# Reviewing a minibinder against UPF0102 protein CL816_08640

The binder covers a patch on UPF0102 protein CL816_08640, from Legionellales, made of one face of a helix, nearby loops and the end of the chain. Basic side chains lie there among histidines and hydrophobic groups, facing the two helices of a 69-residue minibinder.

Target sequence, possibly a single domain: MPSPRQDQGYYVEQQAKRFLKKKGFIYLSQHFQCRFGEIDLIMKDGDTLVFVEVRSRQLSSYSNALESISLNKQRKLIKAIHVYLHSHQLPHLTDCRIDIVGKDGSNKLYWIQNALEVQY

Starting binder: MSGKLTKKEKDEIASELFEKSLKIDRLYDILIEQLEKEGDKKAAKIAKKAGKLQRKLIRKIIKIAEAMP

The two are predicted to dock like this:
């Protein structure tokens, strides 16, 4: 029997990808994983590389999406971004940003542009 | 103590090494930019060489992490 949580997470990621494609973003990759962390979705907005954290929630939110991402998760994401840049031979000063796309408890998509800083 | 590191402890050390190396790389970029703005060409040239070595070390840290069980 398939897990509802696994199906829900995959579904929300596909919704985020379609949503951003409608905004004119170009899809590059998904589920990049390395020893130090992972990246859900990688897109391009013009010349800007956009790393997307996808939030698939079944818990009530008491705060905005930024407060719901732990500092440890944020650090892992930033490390994974740097591994991605090195692995694809991109300059480490590549124009890039981190966005959040997810669903809240009301099943509505939200999108927060430039939600986190990439730099160390 | 006869210290064998756990898998988790080794992962944490590799992650910290990577994190610190990224900070060092950023500091080289800042220093190089300032030296160039001030016309300190000899110091800037040396700093650029060190920065290239630092980038090679970052790539090695990634390879270490990829090779770890």

Nothing here is measured: every structure and outcome comes from computational prediction. Each mutant is built on, and compared with, the incumbent, the best design up to that point.

## The faces of the two helices

The first mutant has tyrosine in place of the binder's Leu22 and glutamate in place of Asp29. It shows far poorer predicted binding. Leu22 packs against the target's His82 and Tyr120, while Asp29 hydrogen-bonds to its His92. A ring may crowd the leucine's site, but the model cannot place this mutant reliably, and either edit could be responsible.

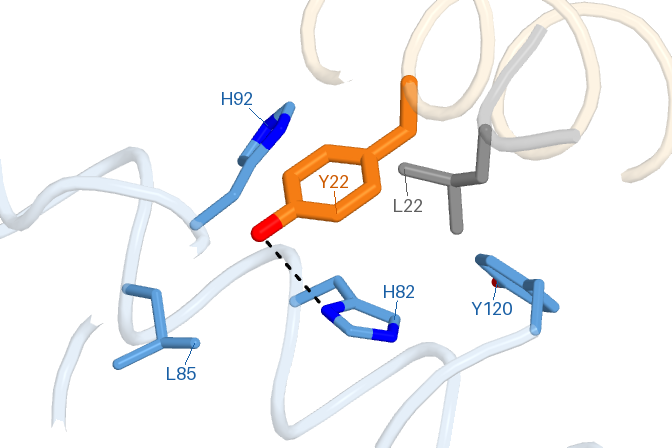
Tyrosine in place of Leu22 near the target's His82 and Tyr120, with the old side chain gray, the new one orange and target residues blue. Each close-up shows one of several predicted models, with close polar atoms joined by dashes; the text follows the consensus of the predictions, so the two can differ.

Tyrosine in place of Glu19, with methionine in place of Ala65, is predicted to leave the binder far less able to bind. Glu19 pairs with the target's Arg75 and hydrogen-bonds to its Tyr120; Ala65 nestles against the target's Arg35 and Phe36. No dependable pose emerges, and lost charge or added bulk could explain why.

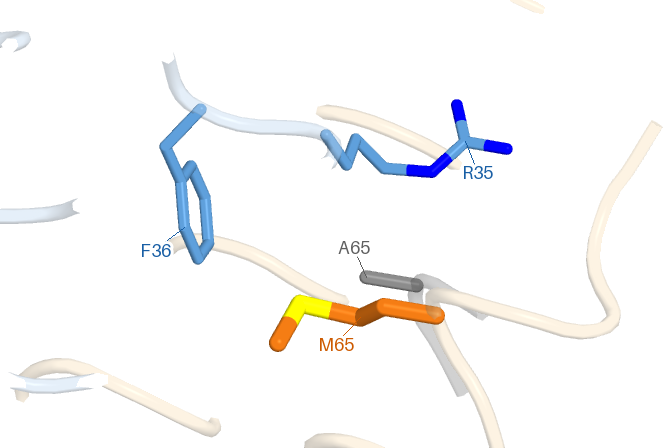
Methionine in place of Ala65, beside the target's Arg35 and Phe36.

With valine in place of both Ile61 and Ile62, the modelled interaction loses strength against the incumbent. Position 61 gives up a glancing contact with the target's Phe36, and position 62 keeps the target's Val83 but no longer reaches His86. The shorter side chains probably pack less fully.

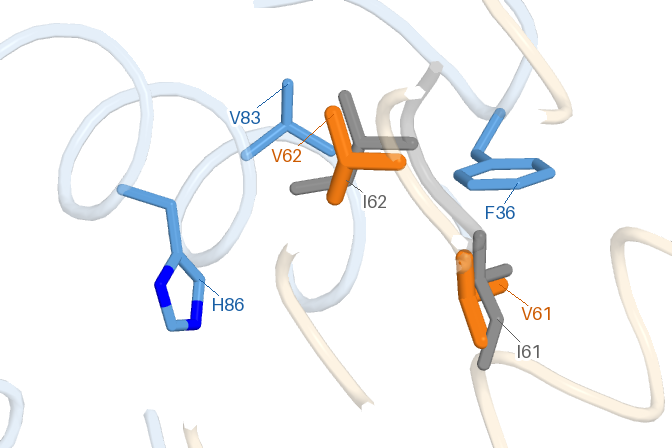
Valine in place of Ile61 and Ile62, with the target's Phe36, Val83 and His86.

With asparagine in place of Arg26, the binder is expected to associate about as readily as the incumbent. Packing and hydrogen bonding with the target's Gln119 give way to a hydrogen bond to the backbone of its Tyr120, apparently an even trade. The starting design stays.

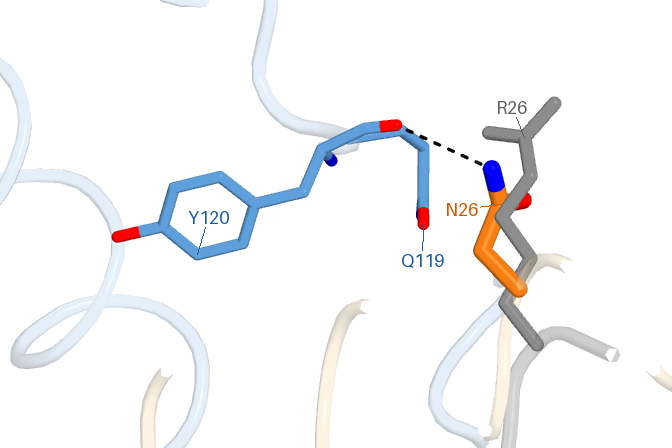
Asparagine in place of Arg26, near the target's Gln119 and Tyr120.

## Around the target's Phe36 and Lys79

The next mutant has asparagine in place of Ser15, tryptophan in place of Phe18, glutamate in place of Asp29 and methionine in place of Ile61. Predicted binding is far poorer, and the pose is uncertain. Phe18 sits among the target's Phe36, Lys79, His82 and Val83, where tryptophan may be too large, though the other edits cloud that reading.

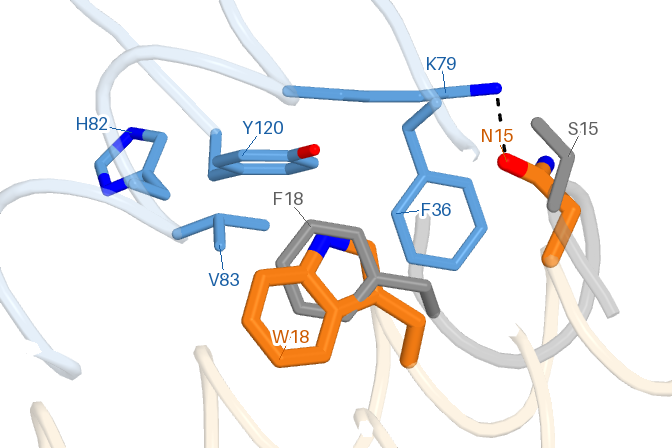
Tryptophan in place of Phe18 and asparagine in place of Ser15, by the target's Phe36, Lys79, His82 and Val83.

Serine in place of Asp11, with aspartate in place of Glu19, leaves the binder about as able to bind in the model. The salt bridge from position 11 to the target's Arg35 disappears. Asp19 still holds the target's Tyr120 and switches its salt bridge from Arg75 to Lys79. Small packing changes along the second helix accompany this, and neither edit is kept.

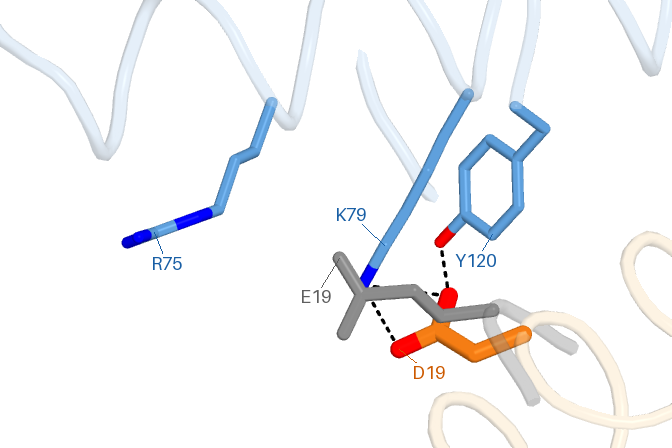
Aspartate in place of Glu19, with the target's Arg75, Lys79 and Tyr120.

With glutamate in place of Ser15, the computed interaction gains strength, and this mutant becomes the incumbent. Serine packs on the target's Phe36 and hydrogen-bonds to its Lys79. Glutamate lies against both and forms a salt bridge with the lysine, so charge pairing plus extra packing is the likely benefit. The binder's Arg55 also settles against the target's His86.

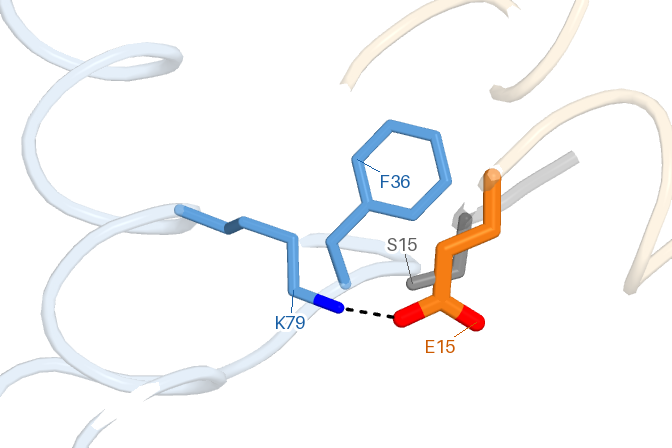
Glutamate in place of Ser15, beside the target's Phe36 and Lys79.

With tyrosine in place of Glu19, this time alone, the binder is predicted to associate far less readily. In the incumbent, Glu19 also pairs with the target's Lys79 and hydrogen-bonds to its Tyr120. Tyrosine retains only packing on Tyr120, and the binder's Arg26 stops packing on the target's Gln119. Given the earlier tolerance of aspartate, negative charge appears to matter here.

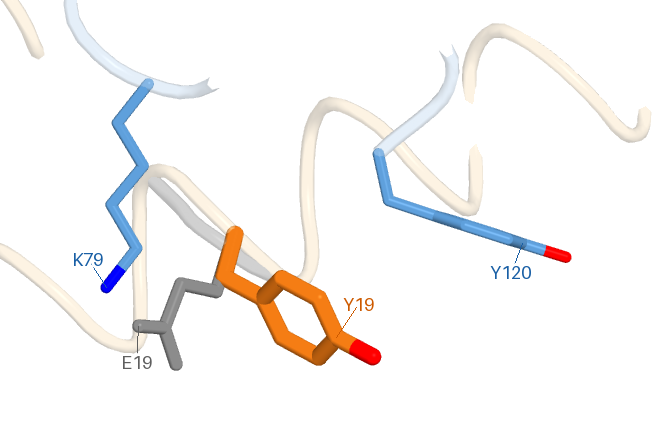
Tyrosine in place of Glu19, with the target's Lys79 and Tyr120.

A mutant with aspartate in place of Glu15, isoleucine in place of Phe18, leucine in place of Glu19 and histidine in place of Pro69 shows far poorer predicted binding. No reliable complex is found. Shortening one acid, removing another and replacing the ring all disturb the target's Lys79 neighborhood, so their effects cannot be separated.

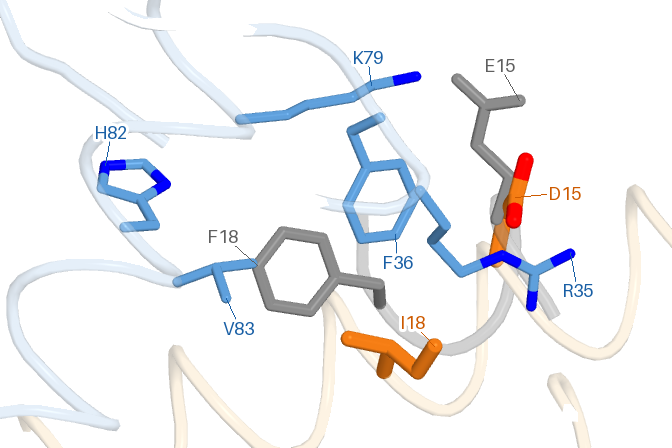
Isoleucine in place of Phe18 and aspartate in place of Glu15, near the target's Phe36, Lys79, His82 and Val83.

## The target's histidines and the interface margins

Glutamate in place of Asp25, with phenylalanine in place of Asp29, is expected to leave the binder better able to bind, and both edits carry forward. Asp25 only grazes the target's His92, whereas the longer glutamate hydrogen-bonds to its His86. Phe29 packs on His92 without the aspartate's hydrogen bond, and the binder's Arg55 shifts from that histidine to the backbone of the target's Leu90. This mutant alone cannot divide the credit.

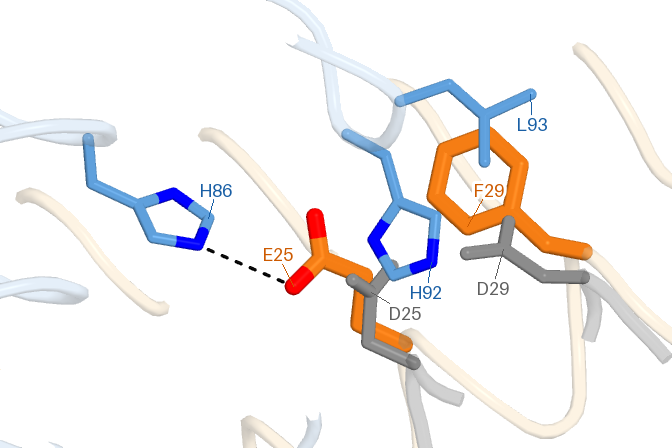
Phenylalanine in place of Asp29 and glutamate in place of Asp25, with the target's His86, His92 and Leu93.

With arginine in place of Lys7, threonine in place of Ala14, glutamine in place of Glu19 and tyrosine in place of Ile58, the modelled interaction loses much of its strength. The pose is unresolved. Glutamine cannot form a salt bridge with the target's Lys79, and tyrosine may crowd its His86, where Ile58 packs; neither explanation is tested separately.

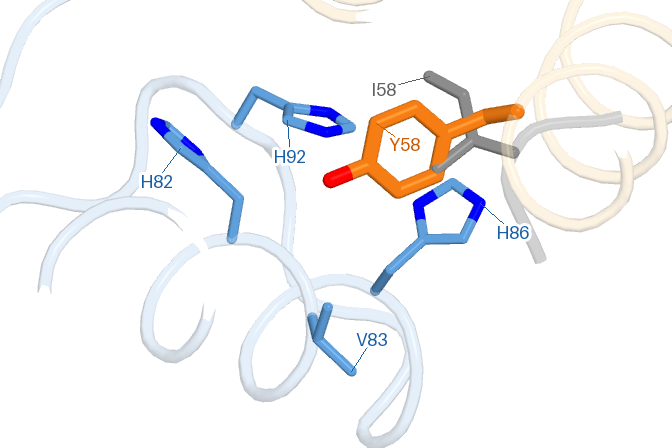
Tyrosine in place of Ile58, near the target's His82, Val83, His86 and His92.

With glutamine in place of Lys7 and glycine in place of Ser21, the binder is predicted to associate about as readily as the incumbent. Position 7 only brushes the target's Arg35 either way, and position 21 makes no lasting contact. The binder's Arg26 loses its hydrogen bond to the target's Gln119 at no evident cost. The incumbent stays.

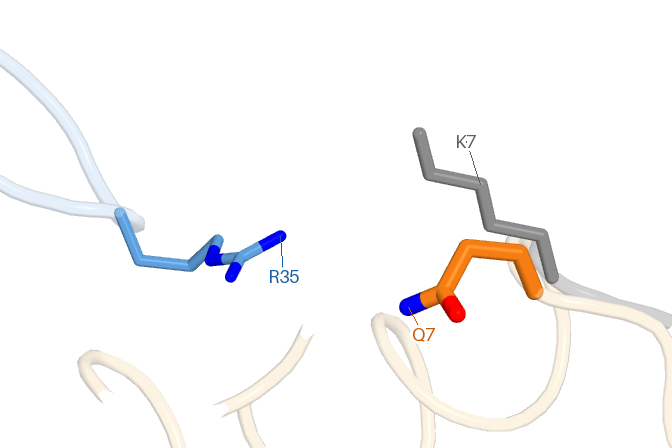
Glutamine in place of Lys7, near the target's Arg35.

## Inside and away from the contact face

The mutant with asparagine in place of Asp40 shows essentially unchanged predicted binding and is not kept. Neither side chain engages the target from this binder loop, so the charge seems to matter little.

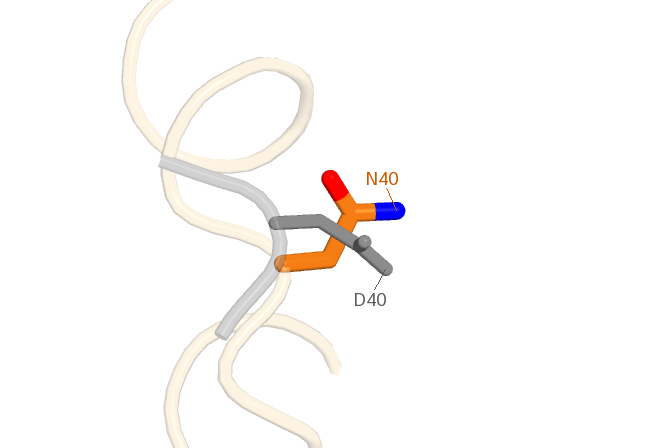
Asparagine in place of Asp40, with no target residue close enough to draw.

Phenylalanine in place of Tyr28, leucine in place of Ile30, alanine in place of Gly51 and leucine in place of Gln54 together leave the binder better able to bind in the model. All carry forward. None touches the target steadily, so contacts do not explain the gain, although the binder's Arg26 moves its hydrogen bond from the target's Gln119 to the Tyr120 backbone. Better helix formation or internal packing is plausible.

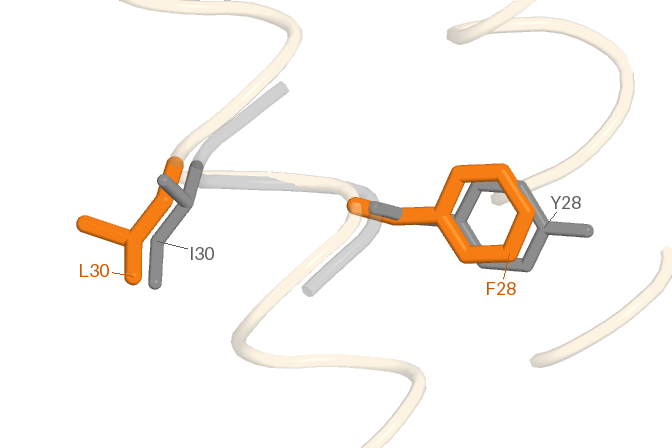
Phenylalanine in place of Tyr28 and leucine in place of Ile30, with no target residue close enough to draw.

## Along the first helix

With aspartate in place of Glu25, restoring the original residue, the computed interaction weakens greatly. The hydrogen bond to the target's His86 goes, leaving only faint contact with His86 and His92. A new contact from the binder's Phe29 to the target's Leu93 does not compensate. The charge is unchanged, so glutamate's extra reach appears decisive.

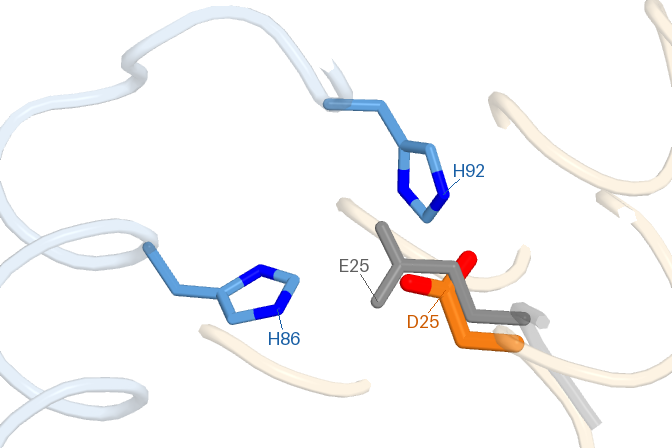
Aspartate in place of Glu25, with the target's His86 and His92.

With threonine in place of Asp11, tyrosine in place of Leu22, serine in place of Phe29 and valine in place of Ile62, the binder is expected to associate far less readily. The model finds no trustworthy placement. The replaced residues contact the target from Arg35 across to His92, so tyrosine at position 22 again cannot be blamed alone.

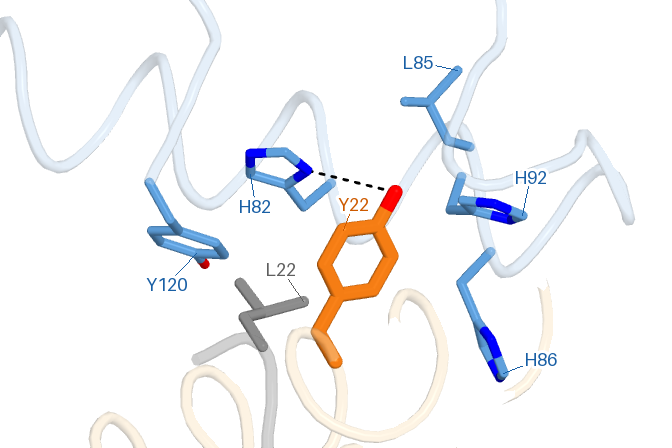
Tyrosine in place of Leu22, among the target's His82, Leu85, His86 and Tyr120.

A mutant with lysine in place of Glu15, leucine in place of Phe18, phenylalanine in place of Leu22 and valine in place of Glu66 shows far poorer predicted binding. Its pose is also uncertain. Lys15 could repel the target's Lys79, the central hydrophobic pair changes shape, and valine cannot replicate Glu66's side-chain hydrogen bonding near the target's Arg35 backbone. Any of these may contribute.

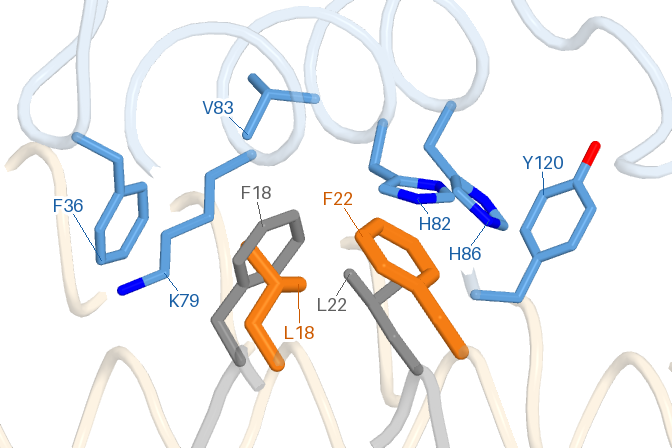
Phenylalanine in place of Leu22 and leucine in place of Phe18, by the target's Phe36, His82, Val83 and Tyr120.

## What the target wants

The best design carries Glu15, Glu25, Phe28, Phe29, Leu30, Ala51 and Leu54. Its interface is confidently modelled, and it is predicted to bind far better than the starting binder.

Final binder: MSGKLTKKEKDEIAEELFEKSLKIERLFFLLIEQLEKEGDKKAAKIAKKAAKLLRKLIRKIIKIAEAMP

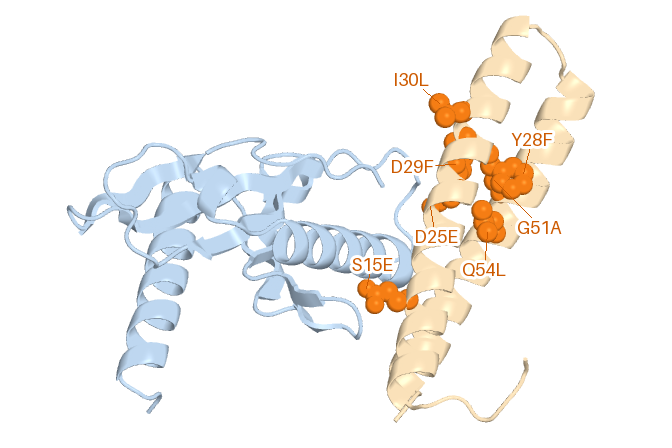
The final complex, with the target pale blue, the binder pale orange and side chains that differ from the start as orange spheres.

The predictions favor acids at binder positions 15 and 19, facing the target's Lys79, and a glutamate at 25 long enough to reach its His86. Single edits support each of these choices.

They also favor keeping the binder's Phe18 and Leu22 on either side of the target's His82, Phe29 against His92, Ile58 against His86, Ile62 against Val83 and a small Ala65 by Arg35 and Phe36. That evidence is weaker, because these positions change only in combination. Binder positions 7, 11, 21, 26 and 40 tolerate at least one alternative, while edits off the contact face can still help.

On these predictions, avoid neutralizing position 19 or shortening position 25, and be wary of larger rings at 18 and 22 or of trimming the isoleucines at 61 and 62.